# Designing a nanobody against PhnF

A surface that mixes charged, polar and greasy side chains poses a chemical problem: a binder must cover nonpolar patches while compensating the polar groups it takes away from water. Our site, formed by helices, loops and a little strand, lies on PhnF, the GntR-family transcriptional regulator of the phosphonate C-P lyase system, from the Terrabacteria group.

Target sequence: MYRRAPVPLYYQLKELIRDKIRSGEWAEGMRLPSERELCEQYGVSRMTVRQSITDLVHEGLLYREQGRGTFVRRARINQQLDRLTSFTEDMLNRGQTPNARVLSAGMCEADSMVAERLQLPPGQEVFRLYRLRTSDGEPLALELTHIYFPGCERLLEEDLEHNSLYVLLETKYGIALVEALQEVEAGLAGKEEANLLRISPGSPVLLTRRTTYTDHGHPVEYAVSTYRGDRYTFCTRLTREWR

Starting nanobody: QVQLVESGGGLVQAGGSLRLSCAASGNFRYINAMGWYRQTPGSQRELVATIIYDFNGNAGNTNYVDSVKGRFTISGDNAKNTVYLQMSSLKPEDTAVYYCNLVAIVVGRPTYQRYWGQGTQVTVSS

Modelled complex:
């Protein structure tokens, strides 16, 4: 910090913190020193520290967790929409450990939307799975999945917290997953969703609805997922037809 | 660049035993499953046994076709990317070419991919 510089001290502290993040000295997900510690370390007022931190939070470089402190924001995941991949595959390709917490699992009667998307008679029993998806311990998404195939109740016996559902379907149950229709829309986190995802109520989320089909054209999975808007960007490559 | 090398096939009398092995090599980001399939002439490949690995590398799920339950045992050595099939109480109906199968994410590919070995002949005489 240079007190004689022509710029305000809060701006100088902001740029110093930004440089620590850019250089990797302060890693993604790291907890920052407390406001007191920053005051002592750089010889600046509490007001200066607060302004610098608040500005960096507004710029999306930092975030606050209630009761836990201020953290370096993790980069957004660029999830490609041009291939059918699972959450598991996406995290493993990033060198991260995917996991889940099963919030509920069981057989239920398909409601009208699930029955329509899975092309089932009204009231058909289906396997219902609600999971909090994590990567390296960070909550990223809530997934509500409905599955139907003859014998799907056997999925209750599987460890769906530490195993890929898609790999189980393909290798143990002989179900080839070849195509999906996926819709993406904006939403706001409800209170329970926000608590599970460790974000503030009303935070932006990306909502997806995926219907996944077998190689025989039968829908086997209908998944409704809520992704943290601060952690995901959905990407696709588009080509223009002019040749 | 992915290779599966099978060994252990051969001719055996009914009631006998064989042990198949399969070693995988390649630039794997993660091995998700290894297993064995078999095929007789004019038929589709049939699942025999699989190991599905959890994200910690533990062999948490094994699966067998009903006709081999109690007679065949699949096992793995994760340090060597190797899977074994111990076949006991062999029957003439078990005569087939046995293929190793690998499901893995390799560096540079976005999804799980399936890989097959060259096959090893198992012949059970009556």
């Amino acid at each position: 910090m240079y007190r004689r510089a022509p710029v305000p001290l809060y701006y100088q502290l902001k740029e110093l913190i930004r440089d620590k993040i850019r250089s990797g000295e302060w890693a993604e997900g790291m907890r920052l020193p407390s406001e007191r510690e920053l005051c002592e370390q750089y010889g600046v007022s509490r007001m200066t520290v607060r302004q610098s931190i608040t500005d960096l939070v507004h710029e999306g470089l930092l975030y606050r967790e209630q009761g836990r402190g201020t953290f370096v924001r993790r980069a957004r995941i660029n999830q490609q929409l041009d291939r059918l991949t699972s959450f598991t595959e996406d995290m493993l390709n990033r060198g991260q450990t995917p996991n889940a917490r099963v919030l509920s699992a069981g057989m239920c009667e398909a409601d009208s939307m699930v029955a329509e998307r899975l092309q089932l008679p009204p009231g058909q029993e289906v396997f219902r799975l609600y999971r909090l998806r994590t990567s390296d311990g960070e909550p990223l998404a809530l997934e509500l999945t409905h599955i139907y195939f003859p014998g799907c109740e056997r999925l209750l016996e599987e460890d769906l917290e530490h195993n890929s559902l898609y790999v189980l379907l393909e290798t143990k149950y002989g179900i080839a997953l070849v195509e999906a229709l996926q819709e993406v829309e904006a939403g706001l986190a409800g209170k329970e969703e926000a608590n599970l995802l460790r974000i503030s109520p009303g935070s932006p989320v990306l909502l997806t609805r995926r219907t996944t089909y077998t190689d025989h054209g039968h829908p086997v999975e209908y998944a409704v997922s809520t992704y943290r808007g601060d952690r995901y960007t959905f990407c696709t490559r588009l080509t223009r037809e002019w040749r | 660049q992915v290779q599966l090398v099978e060994s252990g096939g051969g001719l055996v009398q009914a009631g006998g035993s064989l042990r198949l092995s399969c070693a995988a090599s390649g630039n794997f980001r993660y091995i998700n499953a290894m297993g064995w399939y078999r095929q007789t002439p004019g038929s589709q490949r049939e699942l025999v046994a699989t190991i599905i690995y959890d994200f910690n590398g533990n062999a948490g799920n094994t699966n067998y076709v009903d006709s081999v339950k109690g007679r065949f045992t699949i096992s793995g050595d994760n340090a060597k990317n190797t899977v074994y099939l111990q076949m006991s109480s062999l029957k003439p109906e078990d005569t087939a070419v046995y293929y190793c199968n690998l499901v893995a994410i390799v560096v540079g590919r976005p999804t799980y991919q399936r890989y097959w070995g060259q096959g090893t002949q198992v012949t059970v005489s009556s």

Residues are numbered sequentially along each chain, not by an antibody scheme. All structures and effects here are computed predictions and may not reflect real binding. The starting nanobody, our initial running best, has no reliably predicted pose.

## Asparagine in place of Tyr112

The first design puts asparagine in place of Tyr112 in the binder's CDR3. Without a reliable starting pose, we cannot assign the tyrosine any contacts. Predicted engagement of the target by this variant intensifies greatly, and it becomes the running best.

Asn112 hydrogen-bonds to the target's Glu89 through both backbone and side chain. A compact amide is a natural partner for a carboxylate, and probably fits where a ring does not.

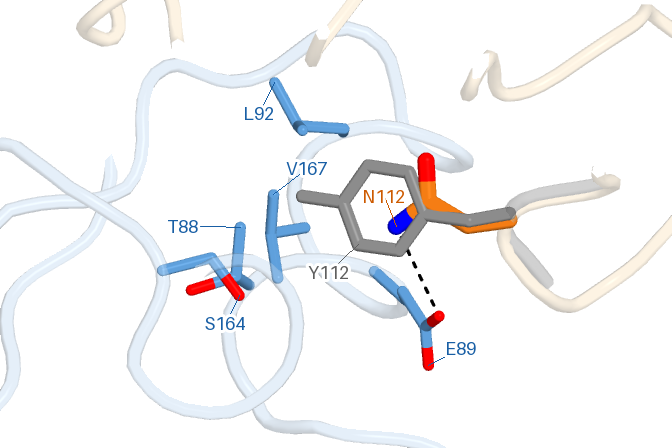
Asparagine in place of Tyr112 near the target's Glu89, Leu92 and Val167, with the old side chain gray, the new one orange and target residues blue. In every panel, a dashed line is a polar contact in that particular model; only those that persist from model to model count as bonds in the text.

## Proline in place of Ile52

Here we examine proline in place of the binder's Ile52, a CDR2 residue resting against the target's Leu168 and Thr171. Predicted binding is greatly diminished.

No dependable pose remains. Proline lacks isoleucine's reach and constrains the backbone, and either could matter.

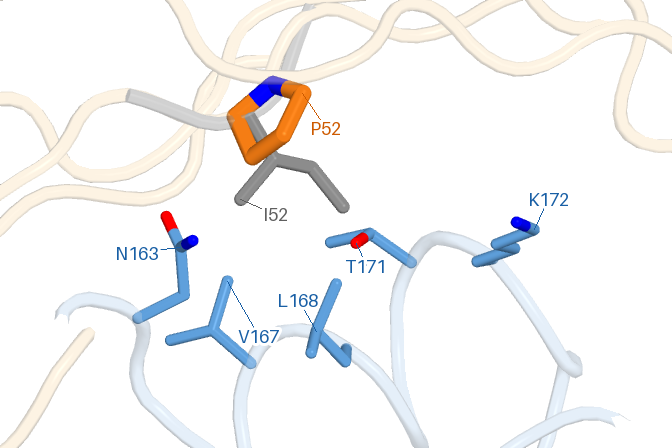
Proline in place of Ile52, with the target's Val167, Leu168 and Thr171.

## Aspartate in place of Ile52

Following a mutation to aspartate in place of the same Ile52, which covers the target's Leu168 and Thr171, the binder is expected to bind far more weakly.

Again the model cannot place it reliably. Burying a carboxylate against leucine is costly, so this position probably needs nonpolar bulk.

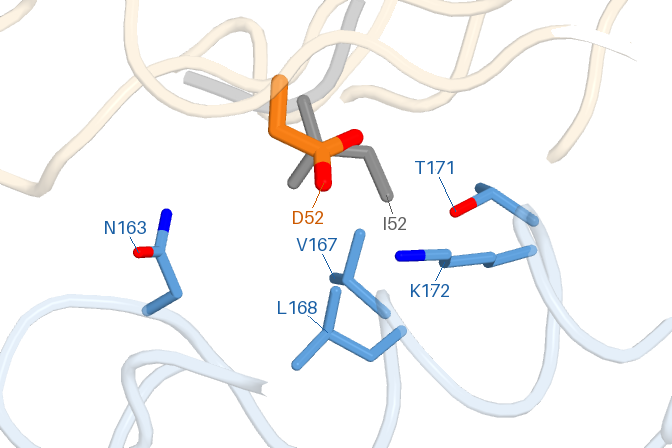
Aspartate in place of Ile52, with the target's Val167, Leu168 and Thr171.

## Alanine in place of Ile105

This design has alanine in place of CDR3's Ile105, which lies against the target's Glu89 and Leu92. Modelled engagement wanes.

Ala105 makes no lasting contact. Elsewhere, the binder's Arg29 gains a hydrogen bond to Asn93 and Asn112 settles against Glu89, but Thr111 leaves Glu89 and Arg114 loses its bond to Thr171. A methyl group is probably too short to cover Leu92.

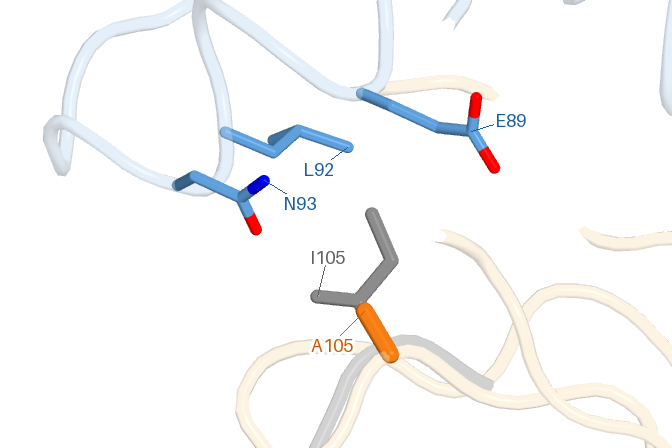
Alanine in place of Ile105, with the target's Glu89, Leu92 and Asn93.

## Aspartate in place of Asn32 and Thr50, glutamine in place of Asp54

Here three binder mutations are examined: aspartate in place of both Asn32 and Thr50, and glutamine in place of Asp54. The original residues touch the target's Val167, Thr171 and His162, respectively. Computed binding is sharply diminished.

The pose becomes uncertain. New charges against valine and threonine are plausible liabilities, but we cannot single out one mutation.

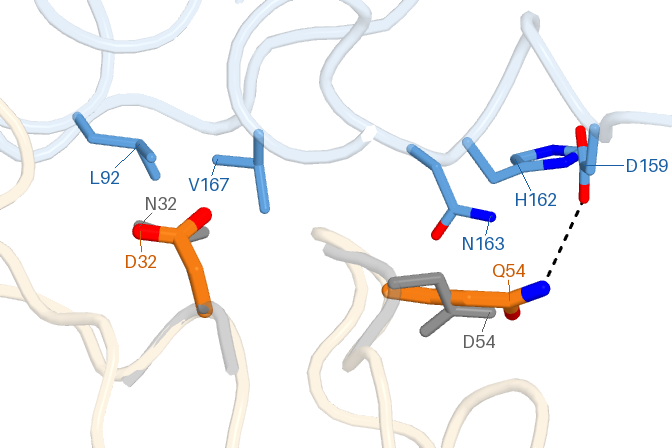
Glutamine in place of Asp54 and aspartate in place of Asn32, with the target's Asp159, His162 and Val167.

## Valine in place of Ile105, leucine in place of Arg109, glutamine in place of Arg114

In CDR3, valine goes in place of Ile105, leucine in place of Arg109 and glutamine in place of Arg114. Ile105 contacts the target's Glu89 and Leu92, Arg109's backbone hydrogen-bonds to Asn93, and Arg114 bonds to Thr171. Following these mutations, the binder is predicted to bind much more weakly.

No credible pose emerges. Removing positive charge near an acidic surface may contribute, though the effects cannot be separated.

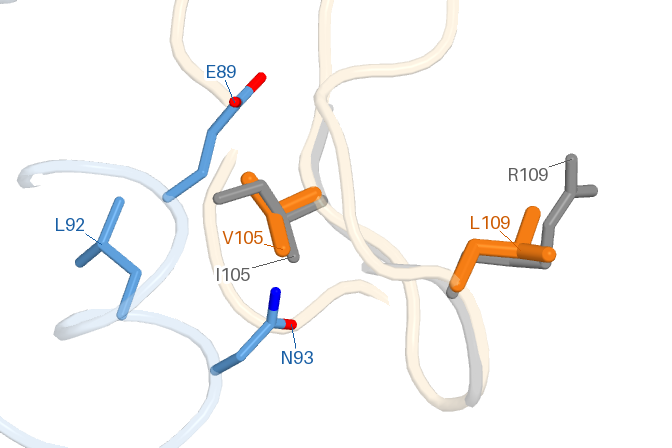
Valine in place of Ile105 and leucine in place of Arg109, with the target's Glu89, Leu92 and Asn93.

## Asparagine in place of Arg29, threonine in place of Asp54, isoleucine in place of Asn112

This design combines asparagine in place of Arg29, threonine in place of Asp54 and isoleucine in place of Asn112. The binder's Arg29 rests on the target's Leu92 and Asn93, Asp54 touches His162, and Asn112 bonds to Glu89. Predicted engagement wanes steeply.

The binder has no settled position. Isoleucine's side chain cannot hydrogen-bond to Glu89, a possible cause, but the other mutations may share responsibility.

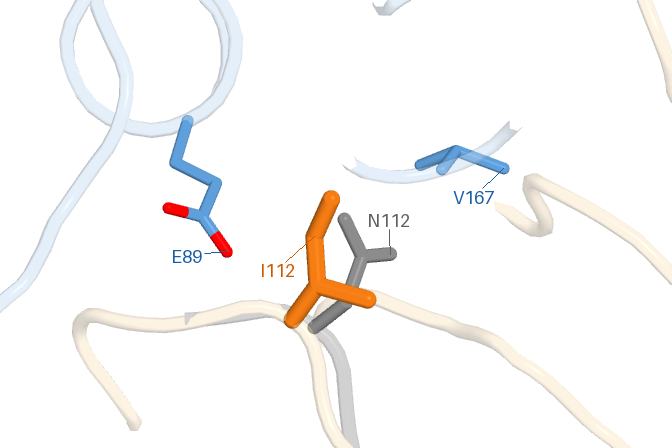
Isoleucine in place of Asn112, with the target's Glu89 and Val167.

## Serine in place of Arg29, threonine in place of Ile105, glycine in place of Thr111

Here we examine serine in place of Arg29, threonine in place of Ile105 and glycine in place of Thr111. Arg29 contacts the target's Leu92 and Asn93, Ile105 meets Glu89 and Leu92, and Thr111 meets Thr85 and Glu89. Predicted binding is essentially unaffected, and the running best stays.

Ser29 and Gly111 only graze the target, while Thr105 still covers Leu92, perhaps because it keeps a branched shape. The binder's Pro110 and Asn112 lose their backbone hydrogen bonds, although Asn112 now leans on Glu89. The contacts do not explain why these losses cost so little.

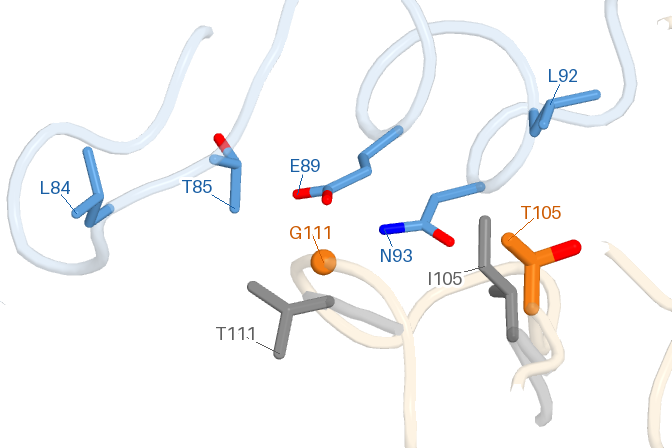
Glycine in place of Thr111 and threonine in place of Ile105, with the target's Thr85, Glu89 and Leu92.

## Leucine in place of Thr50

CDR2's Thr50 sits against the target's Thr171. Following a mutation to leucine in place of Thr50, the binder is expected to bind more strongly, and this design becomes the running best.

Leu50 keeps that contact while the binder's Ile52 gives it up, and Arg114 moves its hydrogen bond from Thr171 to the backbone of Glu170. The larger nonpolar side chain plausibly covers Thr171's methyl group better.

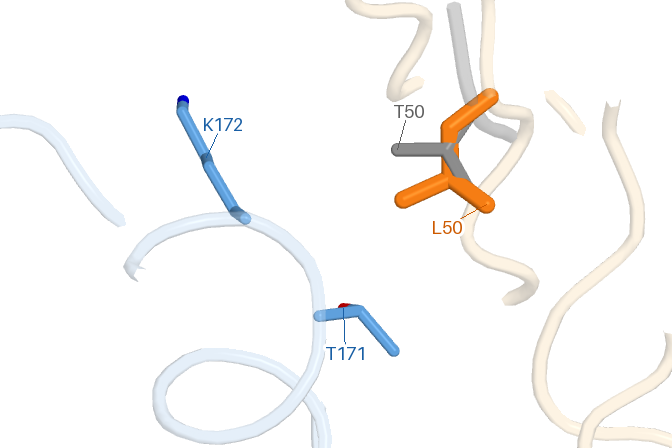
Leucine in place of Thr50, with the target's Thr171 and Lys172.

## Leucine in place of Phe55

Next comes leucine in place of CDR2's Phe55, which nestles among the target's Thr88, Pro98, His162, Asn163 and Ser164 and forms a backbone-to-backbone hydrogen bond with His162. Modelled engagement persists about unchanged, so the mutation is not kept.

Leu55 preserves all these contacts, suggesting that an aromatic ring is unnecessary here.

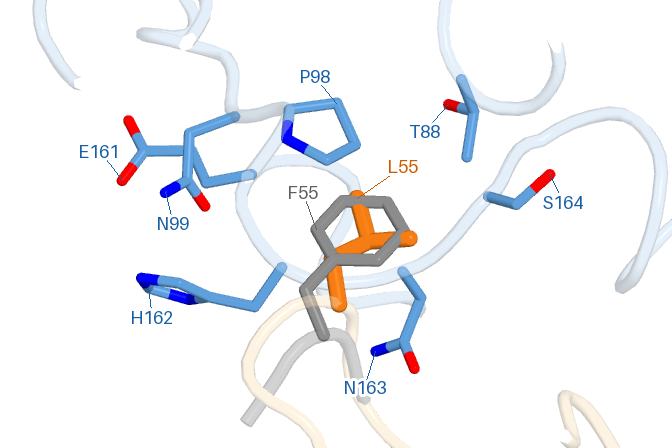
Leucine in place of Phe55, with the target's Thr88, Pro98, His162, Asn163 and Ser164.

## Glutamate in place of Ile105

Here glutamate in place of Ile105, the binder's contact with Glu89 and Leu92, is examined. Predicted binding is greatly diminished.

Glu105 still reaches both target residues, but brings its negative charge close to that of Glu89. Repulsion probably outweighs the retained packing.

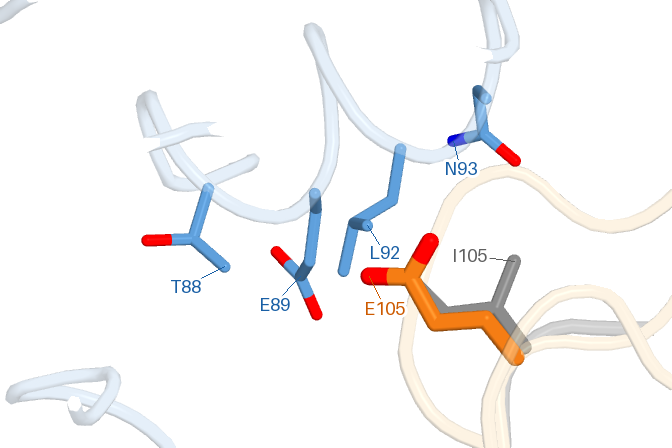
Glutamate in place of Ile105, with the target's Glu89 and Leu92.

## Serine in place of Ile52

In the running best, Ile52 lies against the target's Leu168. Following a mutation to serine in place of Ile52, the binder is computed to bind far more weakly.

Ser52 merely brushes Asn163. The binder's Val103 and Asn112 gain contact with Val167, but Asp54 leaves His162 and Phe55 loses its backbone bond there. Together with proline and aspartate, this suggests that isoleucine both covers Leu168 and positions CDR2.

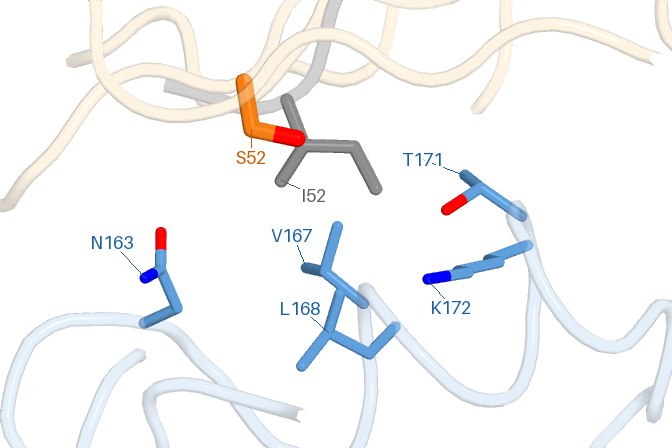
Serine in place of Ile52, with the target's Asn163, Val167 and Leu168.

## Alanine in place of Tyr53, leucine in place of Phe55, asparagine in place of Thr111

This design has alanine in place of Tyr53, leucine in place of Phe55 and asparagine in place of Thr111. Tyr53 only skims the target's Asn163, Phe55 fills the space between Thr88, Pro98 and the His162 loop, and Thr111 touches Thr85 and Glu89. Predicted engagement intensifies, giving a new running best.

Ala53's backbone hydrogen-bonds to Asn163, Leu55 keeps phenylalanine's contacts except Ser164, and Asn111 touches the target only lightly. The binder's Arg29 and Tyr37 gain bonds to the backbones of Asn93 and Thr171, respectively, and Asn56 bonds to Asn99, while Asp54 leaves His162. Since Leu55 alone is neutral, the gain probably involves the other mutations, perhaps through closer seating of CDR2.

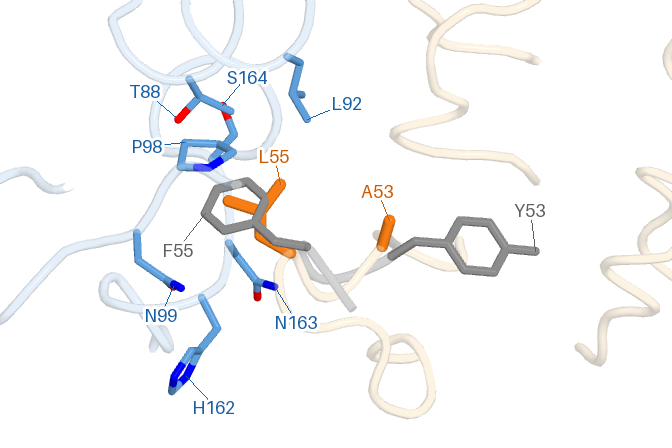
Leucine in place of Phe55 and alanine in place of Tyr53, with the target's Thr88, Pro98, His162 and Asn163.

## Tryptophan in place of Asn112

Here we examine tryptophan in place of the binder's Asn112, which hydrogen-bonds to the target's Glu89. Expected binding is severely diminished, and the mutation is dropped.

No reliable pose survives. As with tyrosine, a large ring probably cannot reproduce the amide's fit against Glu89.

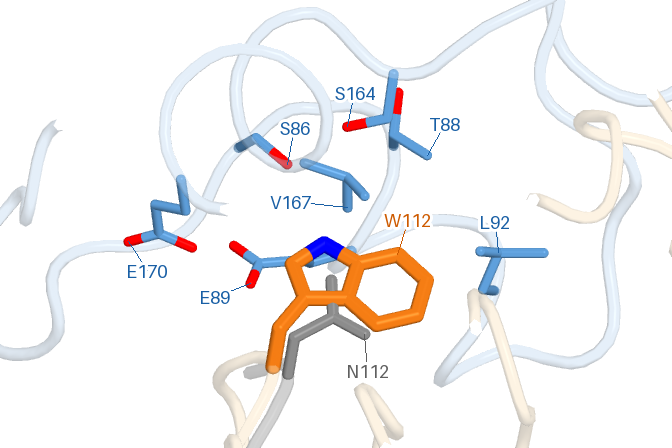
Tryptophan in place of Asn112, with the target's Glu89, Leu92 and Val167.

## The resulting nanobody

The best design overall carries Leu50, Ala53, Leu55, Asn111 and Asn112. Its interface is confidently modelled, and it is predicted to bind far better than the start.

Final sequence: QVQLVESGGGLVQAGGSLRLSCAASGNFRYINAMGWYRQTPGSQRELVALIIADLNGNAGNTNYVDSVKGRFTISGDNAKNTVYLQMSSLKPEDTAVYYCNLVAIVVGRPNNQRYWGQGTQVTVSS

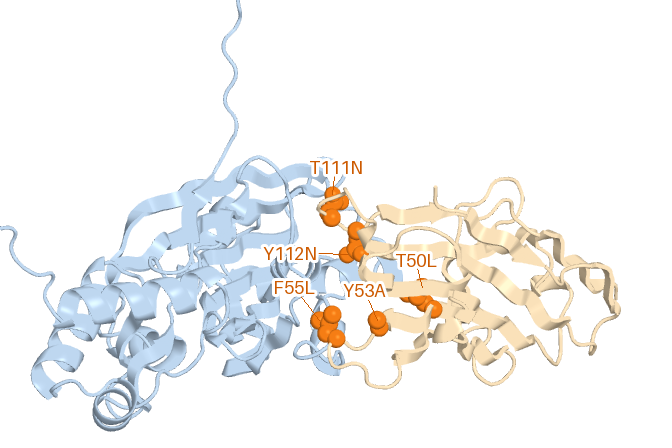
The whole final complex, with the target pale blue, the binder pale orange and side chains that differ from the start as orange spheres.

## What this target asks of a binder

In CDR3, the predictions favor asparagine at binder position 112 to pair with the target's Glu89, and an uncharged, branched residue at 105 to cover Leu92. Isoleucine serves there, and threonine is tolerated in one combination. In CDR2, they favor leucine at 50 against Thr171, isoleucine at 52 against Leu168, and leucine or phenylalanine at 55 beside Pro98 and His162. Hydrogen bonds from the binder's Arg29, Tyr37, Ala53, Asn56 and Arg114 surround this packing, although their individual worth is untested.

The predictions disfavor large rings at 112, alanine or a negative charge at 105, and proline, aspartate or serine at 52. The binder's Asp54 remains near the target's Asp159, a like-charge pairing whose cost these designs leave unresolved.